Interviewer: The target is a GCN5-related N-acetyltransferase from Catenulispora: MRTARPGDLYRIAELESQLFGHLGFSHSALLQLYGTSGEAWLVAEDLEGVWGYALTTRAMDDPRVGWILALGVHSERRGEHIGRALLDESIVELRSRDMDTIKLTVEPGNLAAYALYIQAGFQDTGQIKEGDIGDGMPRKILTLLLPTVLAASQPEEPADEQHEEQVPEDIAGISLDFQDRFPRA

The starting design is a 71-residue minibinder: QSPFDDMTESQLEQFKKLAAEFGVEVIEEEEDGEKLLILRLKNKDGSTYETKAKTLEEFLEILQEHIEENQ

In silico complex, binder last:
């Protein structure tokens, strides 16, 4: 896991296209977004290259609010917990930049993504974002509230934190491959 | 303890609410001290059936198949 670099943007665009086709972020869109928020972006990389990414931004209206714009993992690398690792590290990254609220959108039918976010502590308060992204489906807004700072009681993972029950498919709220999203077994 | 190891009651309630949006009722049960979920699903002809999920993964698989069959 490392911070994204400008040289990653072509590979990220390729993954977006593979996962979402025409609805994925283009390289030109990623380049513009990188200029505003790319310092907080993460990639999952091994010896063969980049296989996952997390794209984030800060809300213009409230500097303590961050958005996860996309979380994507190549379909052949699902079941390796890469999506959860990207999500967890993005939460840490945004918190280190003084964000105390993280938001994202998810399609209700994207059960693997929904489960990933709920298991990570996001809340579904019933807020929806109208289906404006070209597919006509309403999207749920999920919200994670982070403790700001507690000198004597920092957020700790309990000794019996969530076991490896998370969904084996890796997930992005915007950028999942629909054909490989549903486990067949 | 949560029915799927460390799932909180709040998390479980959110999964149950999501399932209800797709017409699936979720009931908590116990067998031999182990928690499981019963899903009550509707076929296209309006008939209902039940199935069991012993893990979150099984629950999501069953629910996903139902959604795909009823789209």
């Amino acid at each position: 896991m490392r911070t994204a670099r400008p040289g990653d943007l072509y590979r990220i665009a390729e993954l977006e296209s593979q996962l979402f086709g025409h609805l994925g972020f283009s390289h030109s869109a990623l380049l513009q977004l990188y200029g505003t928020s790319g310092e907080a972006w993460l990639v999952a990389e091994d010896l063969e290259g980049v296989w996952g990414y997390a794209l984030t931004t800060r809300a213009m209206d409230d500097p303590r609010v961050g958005w996860i714009l996309a979380l994507g993992v190549h379909s052949e690398r699902r079941g390796e917990h890469i999506g959860r690792a990207l999500l967890d590290e993005s939460i840490v990254e945004l918190r280190s930049r003084d964000m105390d609220t993280i938001k994202l959108t998810v399609e209700p039918g994207n059960l693997a993504a929904y489960a990933l976010y709920i298991q990570a502590g996001f809340q579904d308060t019933g807020q929806i974002k109208e289906g404006d992204i070209g597919d006509g489906m309403p999207r749920k807004i999920l919200t994670l509230l982070l403790p700001t700072v507690l000198a004597a009681s920092q957020p700790e993972e309990p000794a019996d934190e969530q076991h490896e029950e998370q969904v084996p498919e890796d997930i992005a709220g915007i950028s999942l491959d629909f054909q490989d999203r549903f486990p067949r077994a | 303890q949560s029915p799927f190891d460390d799932m909180t009651e709040s998390q479980l309630e959110q999964f149950k609410k999501l399932a209800a949006e797709f017409g699936v009722e979720v009931i908590e049960e116990e067998e031999d001290g182990e928690k499981l979920l019963i899903l009550r699903l509707k076929n296209k002809d309006g008939s209902t059936y039940e199935t069991k999920a012993k893990t979150l993964e099984e629950f999501l698989e069953i629910l996903q198949e139902h959604i795909e069959e009823n789209q």

How does it sit?

Designer: Every structure and outcome here is predicted, not measured. Residues numbered above 100 are the target's, and the others are the binder's.

Two binder helices lie against a target helix and its neighboring loops. On helix 1, Phe15 covers Tyr114, Ala115 and Ile118, Leu18 meets Pro108, Leu111 and Tyr114, and Phe22 rests against Pro108 and Gly109. Gln11 hydrogen-bonds to the Ile118 backbone, Gln14 to Gln123 and the Asp124 backbone, and Glu21 forms a salt bridge with Lys140. On helix 2, Leu56 meets Gln119 and Leu60 meets Ala115, while Leu63, Gln64 and Ile67 gather around Leu111.

Interviewer: Each step builds on the best design so far, the parent. What do D5K, Q14H and E61V do?

Designer: They score about level with the parent, so they are not kept. His14 retains the hydrogen bond to Gln123 and lies against Ile118, Gln123 and Asp124, but loses the bond to the Asp124 backbone. The ring's added contact may offset that loss. Positions 5 and 61 stay out of the interface.

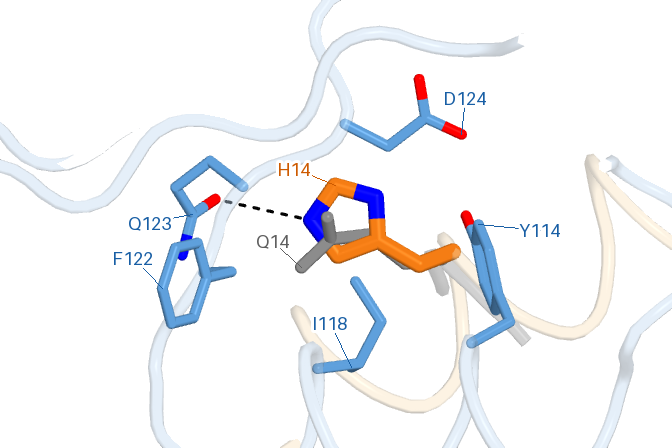
Q14H beside target Ile118, Gln123 and Asp124, with the old side chain gray, the new one orange and target residues blue. Each close-up shows one of several predicted models, with close polar atoms joined by dashes; a bond that most other predictions lack is treated as absent in the text.

Interviewer: And D6R, E61W and Q64F?

Designer: That variant scores far below the parent. Position 64 on helix 2 leaves Leu111, its new ring meeting Ile174 instead. Arg6, in a loop, settles against His163, and Trp61 grazes Ile171. Contacts toward the target's C-terminus may be a poor exchange for covering Leu111, though no single change can be blamed.

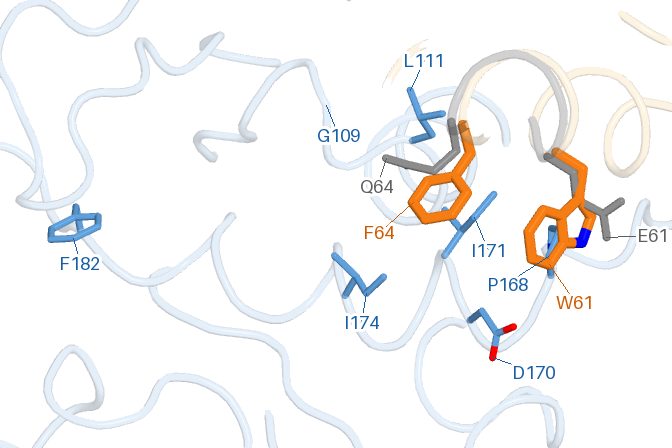
Q64F and E61W with target Leu111, Ile171 and Ile174.

Interviewer: What about D6K, F22L and L60M?

Designer: They score below the parent. Leu22 only brushes Leu111, where the larger phenylalanine covered Pro108 and Gly109. The binder moves, and Leu18 also loses Pro108. Met60 still meets Ala115, and position 6 gives up only a faint touch on His163, so uncovering the Pro108 loop is the likeliest cost.

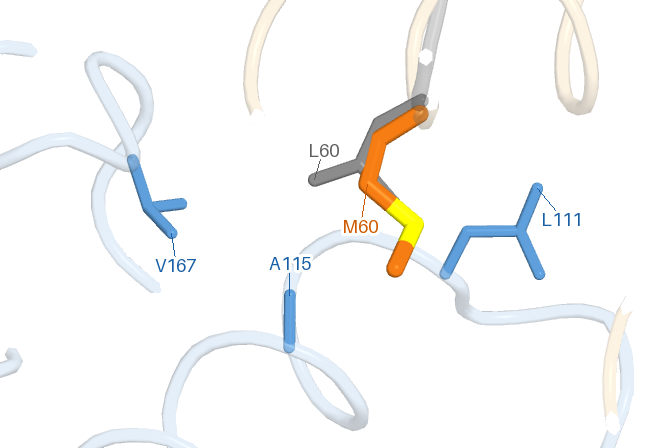
L60M near target Leu111, Ala115 and Val167.

Interviewer: How do L18A, E65I and E68L fare?

Designer: The score falls far below the parent's. Alanine's lone methyl reaches Tyr114 but neither Pro108 nor Leu111. As the binder resettles, Met7 and Gln14 gain contacts, but Phe15 loses Ile118, Leu60 loses Ala115 and Gln64 loses Leu111. Positions 65 and 68 do not engage the target, which points to the gap at 18 as the probable cause.

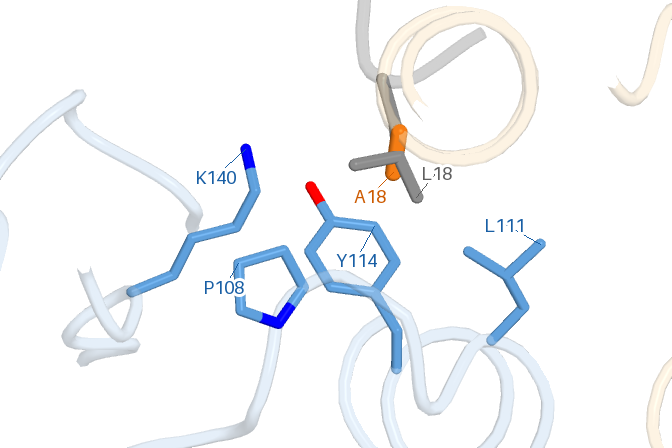
L18A among target Pro108, Leu111 and Tyr114.

Interviewer: What happens with L56F and L60K, both on helix 2?

Designer: It is roughly a tie, and the parent stays. The bigger Phe56 spans Ala115 as well as Gln119, while Lys60 moves from Ala115 to Leu111. In the altered pose, Leu18 and Ile67 lose Leu111. Coverage of the target helix seems to be redistributed with little net gain.

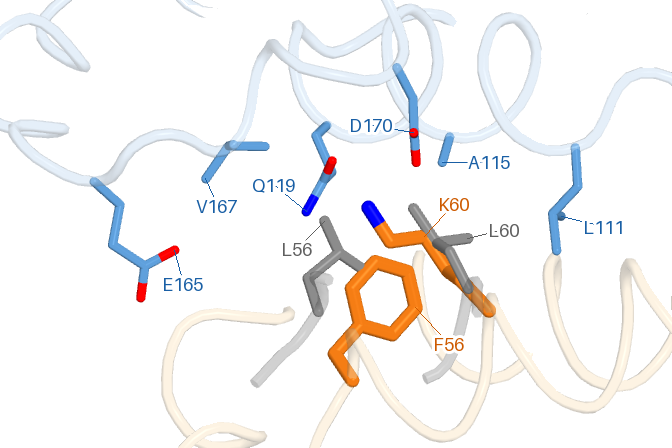
L60K and L56F with target Leu111, Ala115 and Gln119.

Interviewer: And E34R alone?

Designer: It scores above the parent and is carried forward. Position 34, on strand 2, has no lasting contact with the target as either residue. The binder adjusts its position and Gln14 gains contact with Ile118. The charge reversal may act indirectly, but the contacts don't show how.

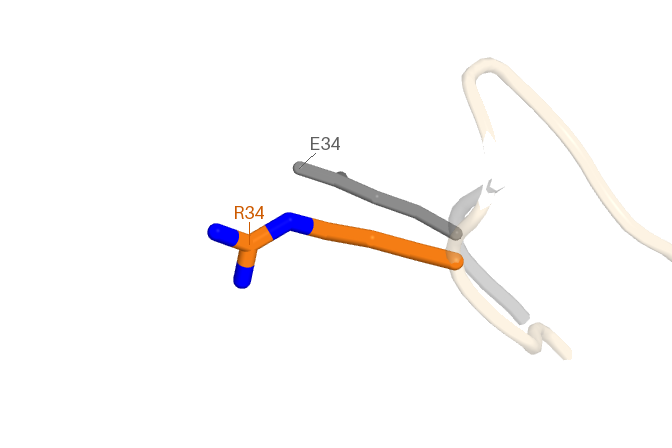
E34R, with the old binder laid onto the new pose and no target residue close enough to draw.

Interviewer: With Arg34 in place, what do S10N and E61D do?

Designer: The score hardly moves, so neither is kept. On helix 1, Asn10 hydrogen-bonds to Gln123 as serine does, suggesting that either small polar side chain serves. Asp61 remains outside the interface, and Phe15 loses Tyr114 without an evident penalty.

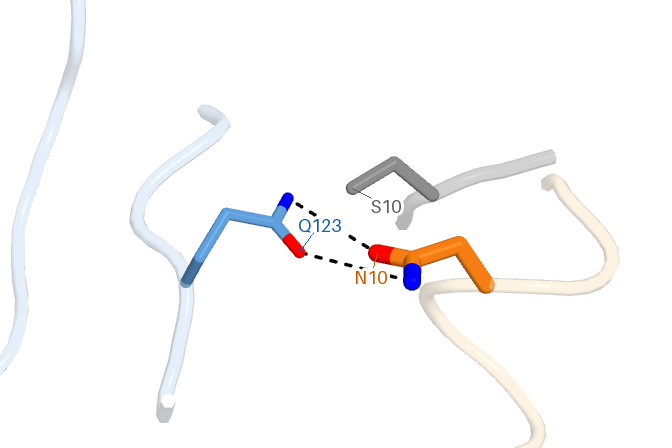
S10N beside target Gln123.

Interviewer: What does L18Y do?

Designer: It scores below the parent. Tyrosine keeps Leu111 and Tyr114, reaches Pro108 and Lys140, and hydrogen-bonds to the Pro108 backbone. But the binder shifts, taking Phe22 off Pro108 and Gln64 off Leu111. In this parent, accommodating the larger ring may cost more than its contacts return.

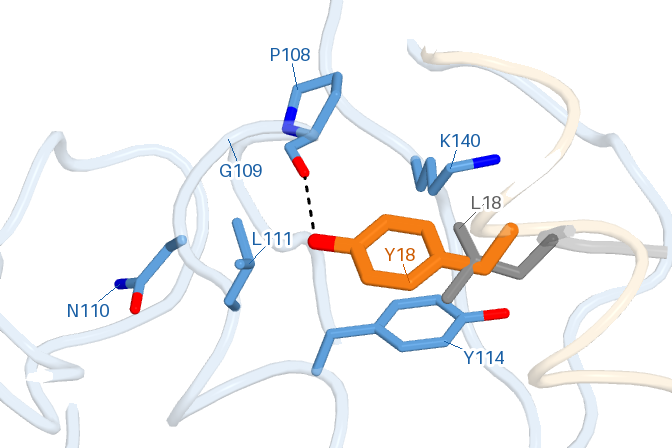
L18Y among target Pro108, Leu111, Tyr114 and Lys140.

Interviewer: And E21R?

Designer: That scores far below the parent. Glu21 pairs with the positive Lys140, despite lying near the negative Asp124. Arginine rests against Pro108 and Lys140, replacing the salt bridge with neighboring positive charges. The pose changes and Phe15 loses Tyr114. As the only change in this step, it is good evidence that the pairing with Lys140 matters.

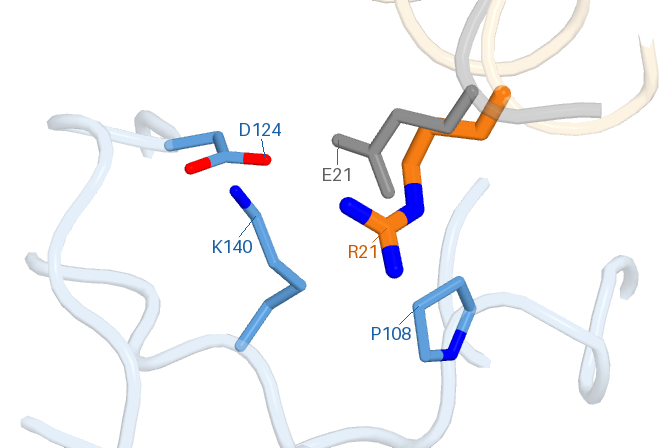
E21R with target Pro108, Asp124 and Lys140.

Interviewer: What about L18Y together with L36I?

Designer: The pair scores above the parent, and both changes are kept. Tyr18 makes the same contacts as before, including the hydrogen bond to the Pro108 backbone, and Gln64 again leaves Leu111. This time the repositioned binder gains a hydrogen bond from Gln11 to the Gln119 backbone. Only L36I separates this variant from tyrosine alone, yet position 36, on strand 2, is not in the interface. It may adjust the binder's own packing so that the ring fits better.

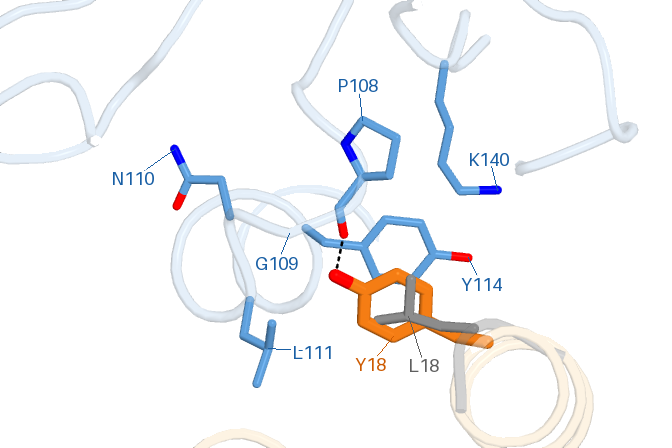
L18Y with target Pro108, Gly109, Leu111, Tyr114 and Lys140.

Interviewer: How does S47R do on that parent?

Designer: It scores about the same and is left behind. Neither serine nor arginine at this strand 3 position engages the target, so adding positive charge outside the interface does not automatically help.

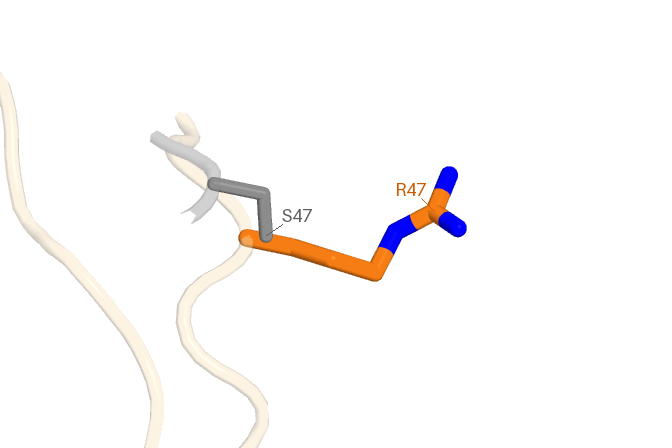
S47R, with the old binder laid onto the new pose and no target residue within drawing range.

Interviewer: And F15L with L60P?

Designer: They land far below the parent. Leu15 holds only Ala115, giving up Tyr114 and Ile118. Pro60 meets Ala112 in place of Leu111 and Ala115, and proline, lacking a backbone NH, tends to disrupt helices. The binder moves, and Tyr18's hydrogen bond switches from Pro108 to Gly109. The lost ring, a distorted helix 2 or both could be responsible.

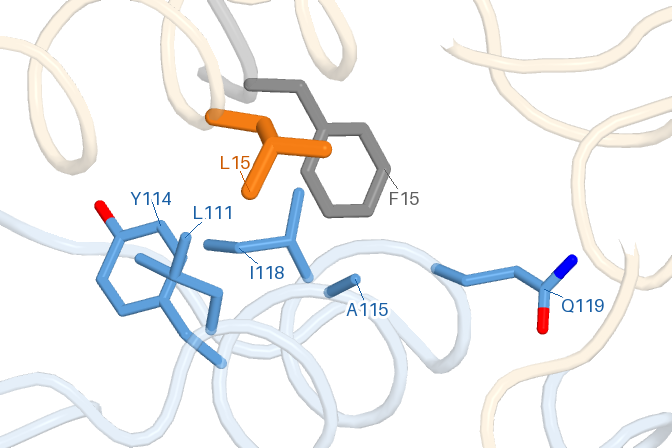
F15L facing target Tyr114, Ala115 and Ile118.

Interviewer: What comes of S2T, S10N and K17R?

Designer: This variant scores above the parent and replaces it. Thr2, in a loop, grazes Gln119 just as serine does, and Asn10 keeps the bond to Gln123. Arg17 on helix 1 now lightly touches Asp124, while Leu60 loses Leu111. Arginine's reach toward an acidic residue could help, but these small differences don't clearly explain the gain.

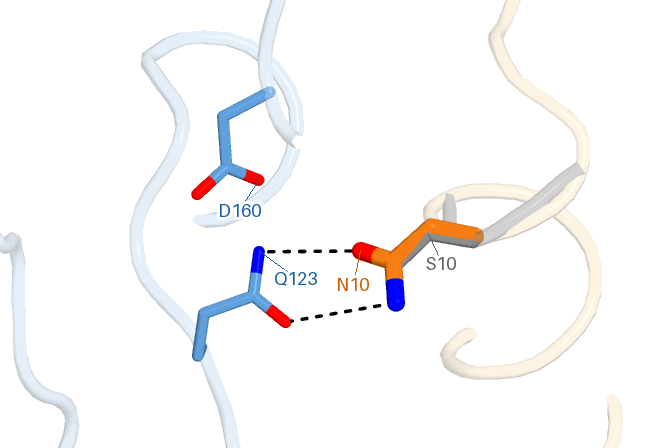
S10N near target Gln123 and Asp160, with the old binder laid onto the new pose.

Interviewer: What about M7S, Q14K and Q64L?

Designer: They score far below the parent. The binder cannot be placed reliably, so its new contacts are unknown. In the parent, Met7 has no stable contact and Gln64 only skims Leu111, whereas Gln14 bonds to Gln123 and the Asp124 backbone. Lysine's side chain cannot accept a hydrogen bond as glutamine's can, making Q14K a plausible but unproven cause.

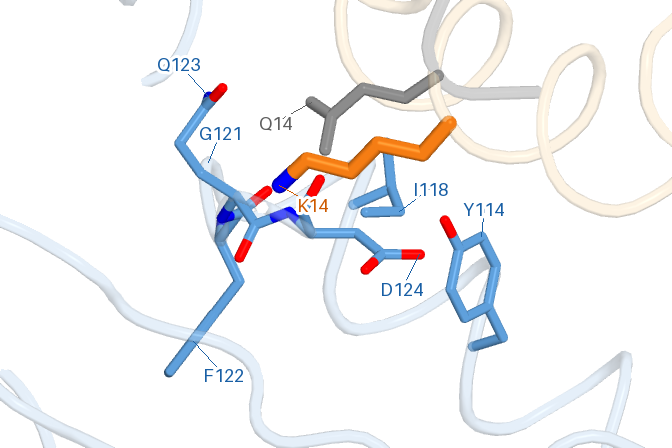
Q14K near target Ile118, Gln123 and Asp124, with the variant laid onto the earlier design's pose.

Interviewer: And M7L, R40K and H66F?

Designer: They come out about even with the parent, which stays. Leu7, in a loop, makes a glancing contact with Gln119. Position 40 on strand 2 and position 66 on helix 2 don't engage the target before or after, so the interface is much the same.

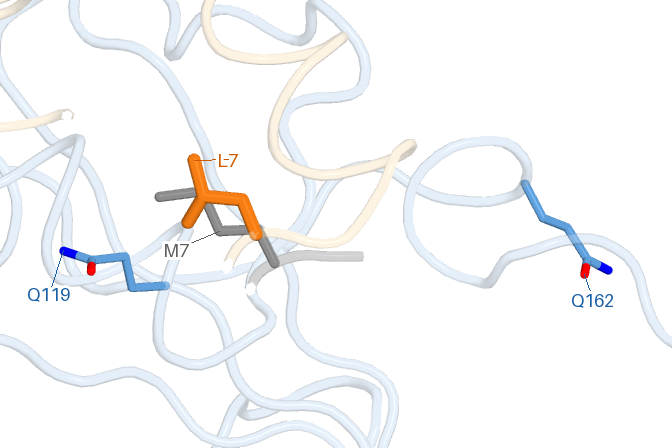
M7L near target Gln119 and Gln162.

Interviewer: How do Q14N, F22T and L60V fare?

Designer: Their score is far below the parent's. The shorter Asn14 makes a backbone hydrogen bond to Tyr114 but loses the bonds to Gln123 and Asp124. Thr22 no longer reaches Gly109, and Val60 trades Ala115 for Leu111, which Ile67 loses. The shifted binder gains hydrogen bonds through Thr2, Arg17 and Gln64, apparently too little to compensate for shortening these interface side chains together.

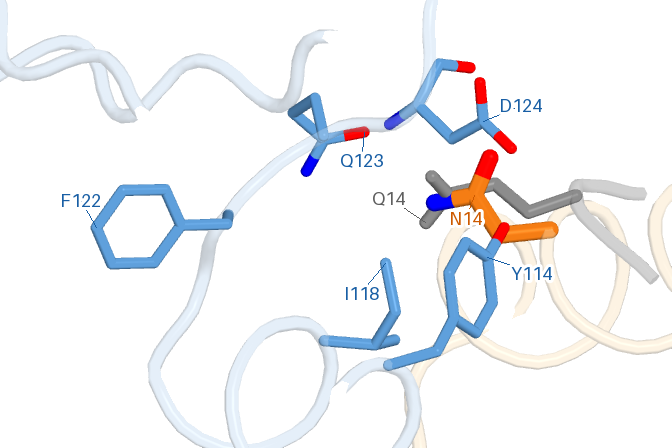
Q14N with target Tyr114, Ile118, Gln123 and Asp124.

Interviewer: Which design is best overall?

Designer: The one carrying S2T, S10N, K17R, L18Y, E34R and L36I. It scores far above the start, with a confidently predicted interface. Its sequence is: QTPFDDMTENQLEQFKRYAAEFGVEVIEEEEDGRKILILRLKNKDGSTYETKAKTLEEFLEILQEHIEENQ

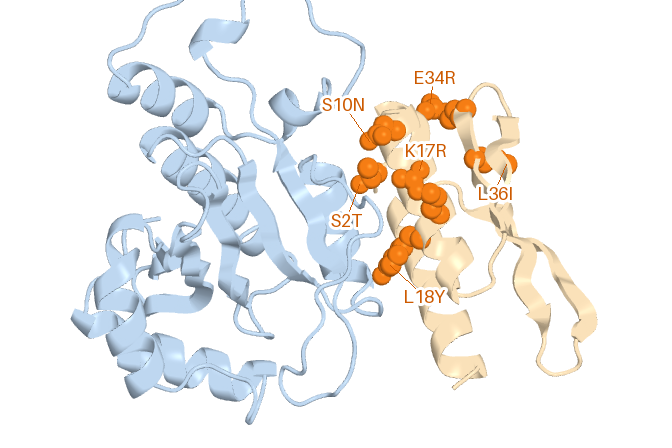
The whole final complex, with the target pale blue, the binder pale orange and side chains that differ from the start as orange spheres.

Interviewer: What does this target want from a binder?

Designer: The predictions favor nonpolar cover over the target's Leu111, Tyr114, Ala115 and Ile118. That means an aromatic ring at binder position 15 and a large side chain at 18, supported by Leu60, Leu63 and Ile67 on an intact helix 2, with Phe22 against the adjacent loop. Tyrosine at 18 is favored over leucine only alongside Ile36, and Arg34 also helps from outside the interface.

Around that patch, they favor glutamine at 14 for Gln123 and the Asp124 backbone, a small hydrogen-bonding residue at 10, and glutamate at 21 for Lys140, with Gln11 holding the Ile118 backbone. The clearest thing to avoid is a positive charge at 21. Steps with several changes also argue, less directly, against shrinking 15, 18 or 22, lysine or asparagine at 14, proline at 60 and phenylalanine at 64.